Student: One arginine stands out at this site, on a strand of the target, where it meets two aspartates of the binder at once. The target is a DNA-binding PadR family transcriptional regulator from Actinomycetota, with this sequence: MRRQTYLILLALASGPLHGYGIVQRVGELSDGGVRIGAGTLYGALDRLAGDGLVEASGEEVVRGRNRRYYRLTGAGREAVAEETARLENLAAAARRLLGQARTEWGTA

The starting design is a minibinder of 78 residues: SAEARELEDILIDLFEFAGEQRKRLRDLGGLSAAERTKLFKAALKQWVKENAAGSSDEIKKRMNDSADQLVEEAKNQQ

Predicted structure:
Amino acid sequence: MRRQTYLILLALASGPLHGYGIVQRVGELSDGGVRIGAGTLYGALDRLAGDGLVEASGEEVVRGRNRRYYRLTGAGREAVAEETARLENLAAAARRLLGQARTEWGTA
Amino acid sequence: SAEARELEDILIDLFEFAGEQRKRLRDLGGLSAAERTKLFKAALKQWVKENAAGSSDEIKKRMNDSADQLVEEAKNQQ
């Protein structure tokens, strides 16, 4: 899964958000490393909705304008969980390799 | 604060408007990338003018900066 896609889905894991809220949460989750523009975000949300991972969650009228909210589907929640497990396995493998490199260095 | 909340509310609305405009201009067809960017910029600047007209100079500046950033993102996506 692409990093940007994972972060969008992860941003929705704790509940529905509007588009601006998703972008802010992605920024927070990436420690400022990922910034998503409006066109990129809504294009990704359209694709993720087409894949069945995200869906519309309702609208709110604020100051006379609609705000659309998005949520994870059940499939979206599963996709996040699978990618999280994959990243955990990779992190564990990285720690073993870095520990092995340190051990090999010390036994030279 | 009331001003920080006002800015956030307007930013949320600008962001959604920008997404709507990107979709509208993409769906029109018959436009070059440069024409879409020009029309997109014009739509955002007019929207900010209308929706921040009664706001402080700081909010107007922040909204215009946000619109400029959205235009730059659009140019980079082609």
């Amino acid at each position: 899964m692409r990093r940007q896609t994972y972060l969008i889905l992860l941003a929705l894991a704790s509940g529905p958000l509007h588009g601006y809220g998703i972008v802010q949460r992605v920024g927070e989750l990436s420690d400022g490393g990922v910034r998503i523009g409006a066109g990129t975000l809504y294009g990704a949300l359209d694709r993720l909705a087409g894949d069945g991972l995200v869906e519309a969650s309702g609208e709110e009228v604020v100051r006379g304008r609609n705000r659309r909210y998005y949520r994870l589907t059940g499939a979206g929640r599963e996709a996040v969980a699978e990618e999280t497990a994959r990243l955990e396995n990779l992190a564990a493998a990285a720690r073993r390799l870095l520990g092995q490199a340190r051990t090999e260095w010390g036994t030279a | 604060s009331a001003e920080a909340r006002e800015l956030e509310d307007i930013l949320i609305d600008l962001f959604e408007f920008a997404g709507e405009q990107r979709k509208r201009l993409r769906d029109l067809g018959g436009l070059s990338a440069a024409e879409r960017t020009k029309l997109f910029k014009a739509a955002l600047k007019q929207w900010v003018k209308e929706n921040a007209a009664g706001s402080s100079d700081e909010i107007k500046k922040r909204m215009n900066d946000s619109a400029d950033q959205l235009v730059e993102e659009a140019k980079n996506q082609q």

How do the two fit together?

Tutor: All structures and binding outcomes here are computational estimates, and none has been measured. That arginine is target R67, and its partners are binder D9 and D13. They lie on the binder's first helix, which runs past target Y20 and on toward target G39. The binder's third helix reaches target T40.

Student: The first candidate carries I12W, in helix 1. How does it compare with the parent, meaning the best design so far?

Tutor: The modelled interaction gets much weaker. Binder I12 nestles against target H18, Y20 and R67, whereas with tryptophan the binder cannot be placed reliably. The large double ring probably does not fit between those side chains, and the isoleucine stays.

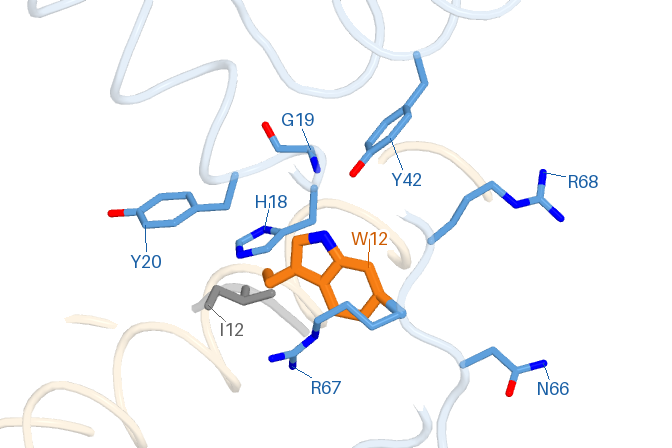
I12W near target H18, G19, Y20, Y42 and R67, with the old side chain in gray, the new one in orange and target residues in blue. In every panel, a dashed line is a polar contact in that particular model; the description keeps to bonds found in a majority of the models.

Student: What about Q77S, in helix 3?

Tutor: Predicted binding is essentially unchanged. Binder Q77 forms a hydrogen bond to target T40, while the shorter serine makes no lasting contact. That bond seems to contribute little in this setting, and the parent keeps its glutamine.

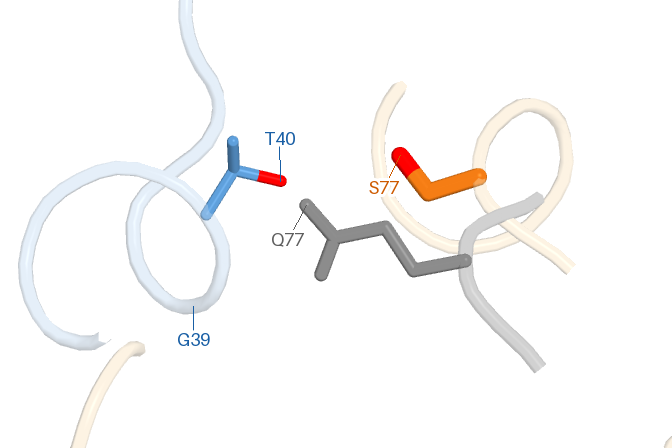
Q77S beside target G39 and T40.

Student: Back in helix 1, what does I12D do?

Tutor: It weakens the modelled interaction sharply. The packing against target H18, Y20 and R67 gives way to an uncertain binding arrangement. Aspartate might look like a partner for the arginine, but it likely removes useful nonpolar surface and puts a charge where shedding water is costly. The mutation is dropped.

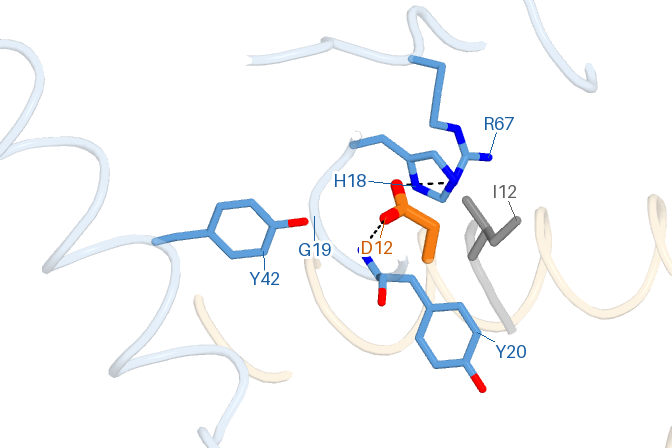
I12D with target H18, G19, Y20, Y42 and R67.

Student: And I10L, which swaps one isomer for another in the same helix?

Tutor: The modelled interaction gets stronger, so this candidate becomes the parent. Binder I10 only grazes target R63, and L10 has no persistent contact with the target, so the contacts do not explain the gain. Leucine generally suits a helix better than isoleucine does, which might help steady helix 1.

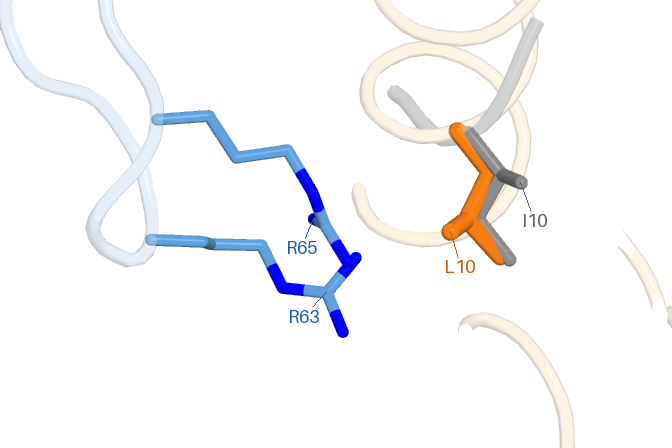
I10L alongside target R63 and R65.

Student: With L10 in place, how does I12Y fare?

Tutor: The predicted interaction is far weaker. Where isoleucine rests on target H18, Y20 and R67, tyrosine leaves no trustworthy model of the complex. As with tryptophan, an aromatic ring appears too bulky, even though the neighboring target residues include rings of their own. The parent stands.

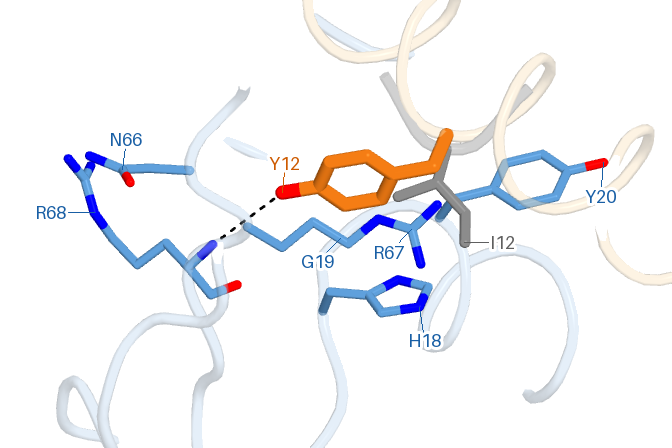
I12Y among target H18, G19, Y20, N66, R67 and R68.

Student: What happens with D9V, early in helix 1?

Tutor: A large loss in predicted binding follows, and D9 is retained. That binder aspartate lies against target R63 and makes both a salt bridge and a backbone hydrogen bond with target R67. Valine merely brushes the two arginines. The salt bridge from binder E16 to target R68 also disappears, as does the hydrogen bond from binder Q77 to the backbone of target G37. A negative charge seems well suited to this arginine-rich patch.

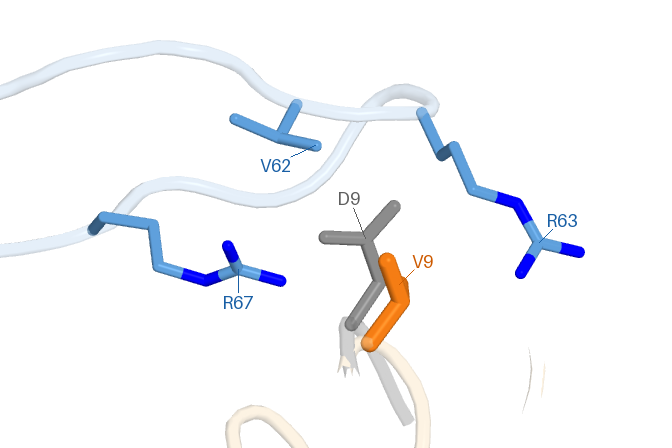
D9V next to target V62, R63 and R67.

Student: How about I12V, which shortens that side chain by one carbon?

Tutor: The modelled interaction gets weaker, though less drastically than with the other replacements here. Valine still touches target H18, Y20 and R67. Elsewhere, binder W47 gains contact with target R65, binder D13 loses a salt bridge to that arginine, and binder Q77 shifts from target G37 toward T40. Valine probably fills the space less completely, and isoleucine is kept.

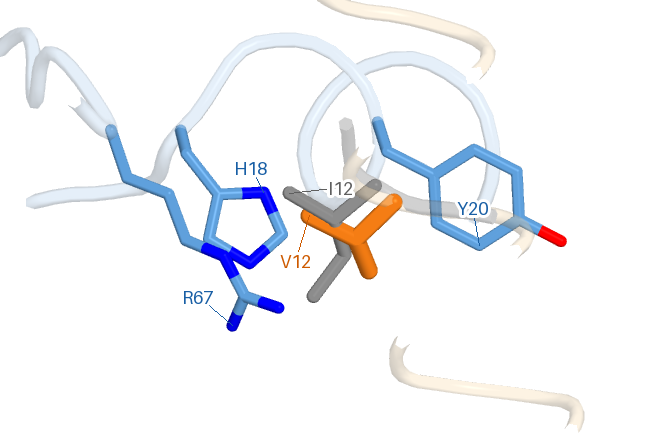
I12V with target H18, Y20 and R67.

Student: One turn further along helix 1, what comes of F15V?

Tutor: Computed binding falls steeply. The ring of binder F15 sits among target G19, Y20, V23, G37, A38, L41 and Y42, and with valine no dependable placement emerges. Phenylalanine appears to fill a largely nonpolar pocket between two target helices that valine is too short to occupy. F15 remains.

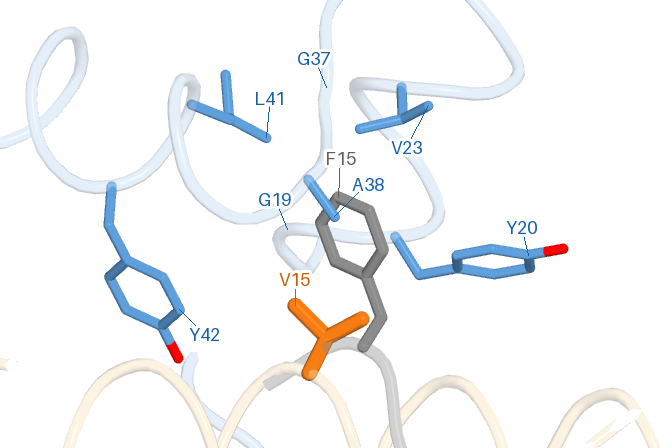
F15V amid target G19, Y20, V23, G37, A38, L41 and Y42.

Student: What is the effect of L10W?

Tutor: The modelled interaction holds about level. Binder L10 has no stable partner on the target, while tryptophan reaches target R63, but the salt bridge between binder D13 and target R65 is lost. The two changes may offset each other, or both may be minor. Leucine stays in the parent.

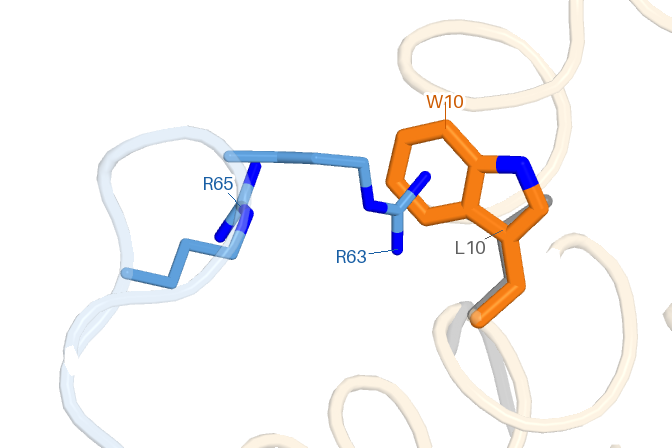
L10W near target R63 and R65.

Student: Over in helix 3, how does the charge reversal E73K turn out?

Tutor: It leaves the modelled interaction much weaker and is not carried forward. Binder E73 contacts target R35 and G37, forming a salt bridge with the arginine. Lysine keeps only the G37 contact, and the salt bridges from binder D13 and E16 to target R65 and R68, respectively, vanish too. Repulsion between the lysine and target R35 is a plausible cause.

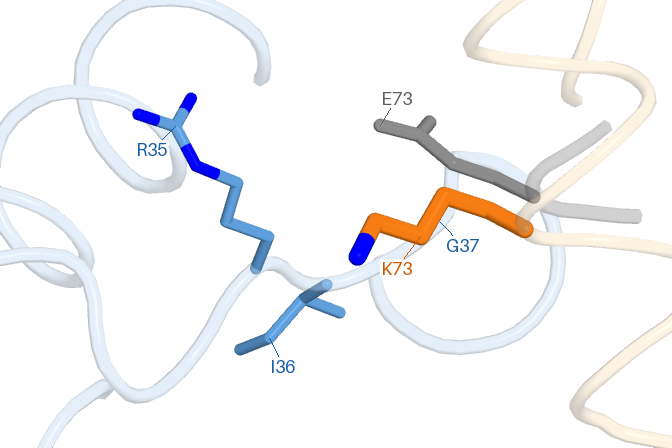
E73K beside target R35, I36 and G37.

Student: And the opposite reversal, R22E, in helix 1?

Tutor: This one strengthens the modelled interaction and gives a new parent. Binder R22 simply leans on target G39, whereas glutamate keeps that contact and adds a hydrogen bond to the glycine's backbone. G39 lies near the start of a target helix, where free backbone NH groups tend to welcome a negative charge. That may outweigh the contacts lost between binder F15 and target G37, and between binder E73 and target R35.

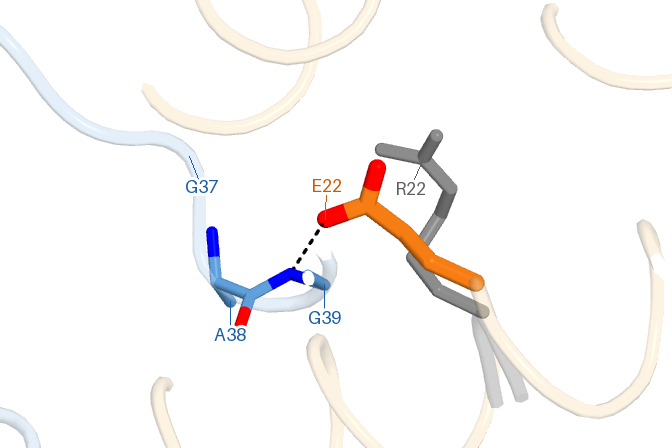
R22E with target G37, A38 and G39.

Student: What does K49A do in helix 2?

Tutor: It makes no appreciable difference to predicted binding. Neither lysine nor alanine at this binder position engages the target consistently, as one would expect away from the interface. The parent is unchanged.

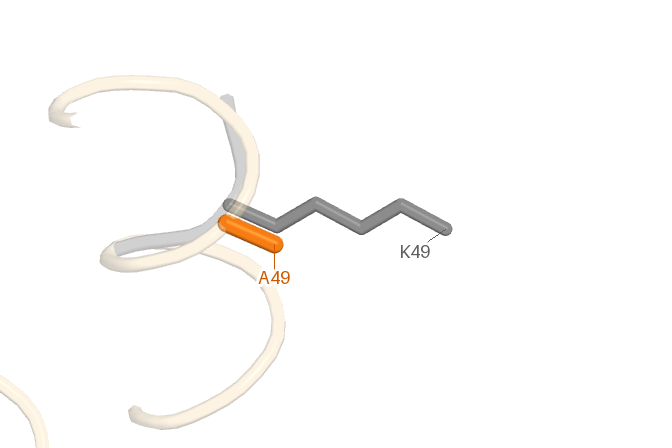
K49A, with no target residue close enough to be drawn.

Student: Returning to helix 3, what about E73I?

Tutor: The modelled interaction grows stronger, and I73 joins L10 and E22 in the parent. Before this mutation, binder E73 only skims target R35, I36 and G37, while isoleucine settles against R35, perhaps along the nonpolar stretch of its side chain. So a salt bridge is not required here. Taken with the lysine result, this suggests that the spot rewards nonpolar packing and disfavors positive charge.

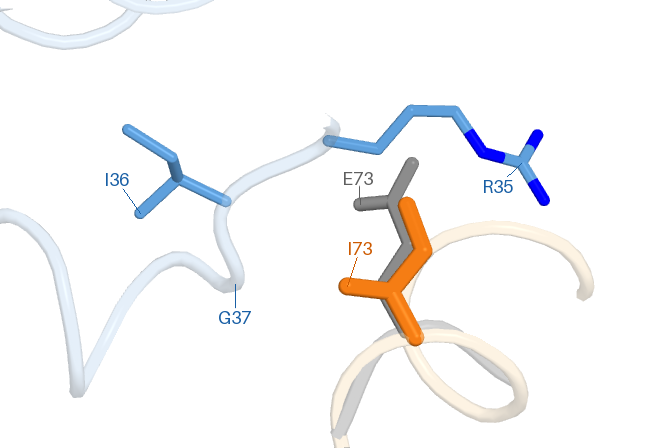
E73I next to target R35, I36 and G37.

Student: How does E22Y, in helix 1, compare with that parent?

Tutor: Predicted binding gets weaker. In this parent, binder E22 makes hydrogen bonds to the backbone of both target A38 and G39. Tyrosine preserves the packing against G39 but makes neither bond. Like arginine, it offers contact alone, which supports the idea that those bonds are glutamate's advantage. E22 is kept.

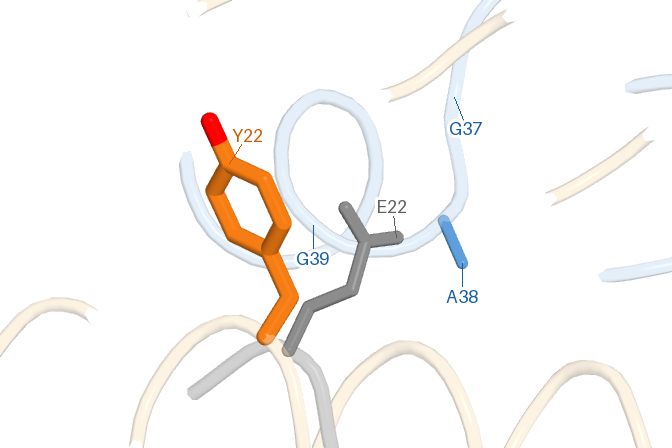
E22Y alongside target G37, A38 and G39.

Student: What if the same exchange is made elsewhere on that helix, as E16Y?

Tutor: The modelled interaction is much as before. Binder E16 has only glancing contact with target Y42, N66, R67 and R68 in this parent, and tyrosine lies against Y42. The new packing seems worth about as much as the loose contacts it replaces, so the glutamate stays.

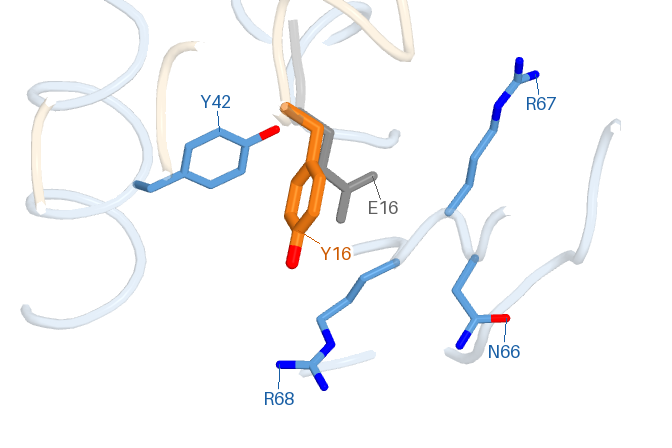
E16Y near target Y42, N66, R67 and R68.

Student: And L11K, also in helix 1?

Tutor: Computed binding hardly moves, and the mutation is not adopted. Both leucine and lysine rest against target Y20, although the backbone hydrogen bond between binder D9 and target R67 is lost. Lysine's hydrocarbon stem can presumably stand in for leucine while its charged tip remains in water.

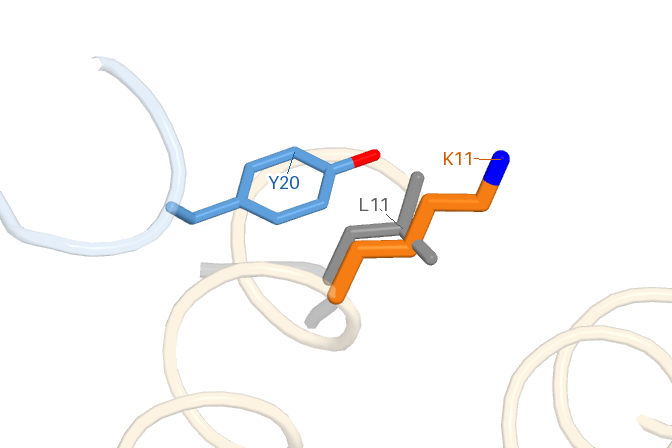
L11K beside target Y20.

Student: Which design is best overall?

Tutor: The one combining I10L, R22E and E73I, whose modelled interaction is much stronger than that of the start and whose interface is predicted with confidence. Its sequence is: SAEARELEDLLIDLFEFAGEQEKRLRDLGGLSAAERTKLFKAALKQWVKENAAGSSDEIKKRMNDSADQLVEIAKNQQ

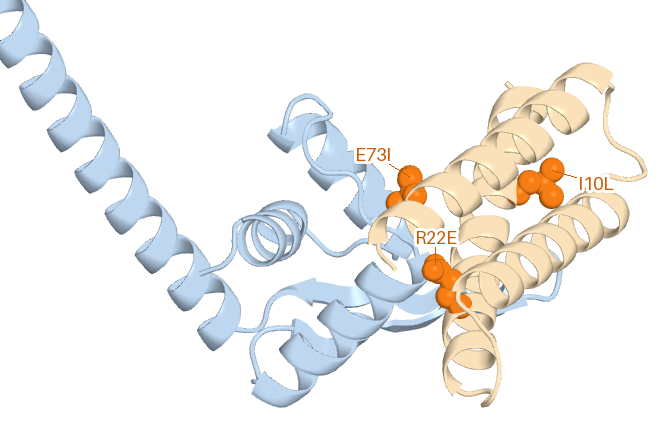
The whole final complex, with the target in pale blue, the binder in pale orange and the side chains changed by I10L, R22E and E73I as orange spheres.

Student: So what does this target want from a binder?

Tutor: The predictions favor a helix with a closely fitted nonpolar center and acidic residues on either side. In the center, binder F15 occupies the pocket around target Y20, V23, L41 and Y42, and binder I12 fits against target H18, Y20 and R67. On one side, binder D9 pairs with target R67, as does D13, whose contribution is not tested separately. On the other, binder E22 bonds to the backbone of target A38 and G39.

They also favor isoleucine at binder position 73, against target R35, and leucine over isoleucine at position 10. Binder positions 11, 16, 49 and 77 each tolerate the one replacement examined. The changes to avoid, by these predictions, are an aromatic, acidic or smaller side chain at 12, a small one such as valine at 15, losing the acid at 9 or 22, and a positive charge at 73.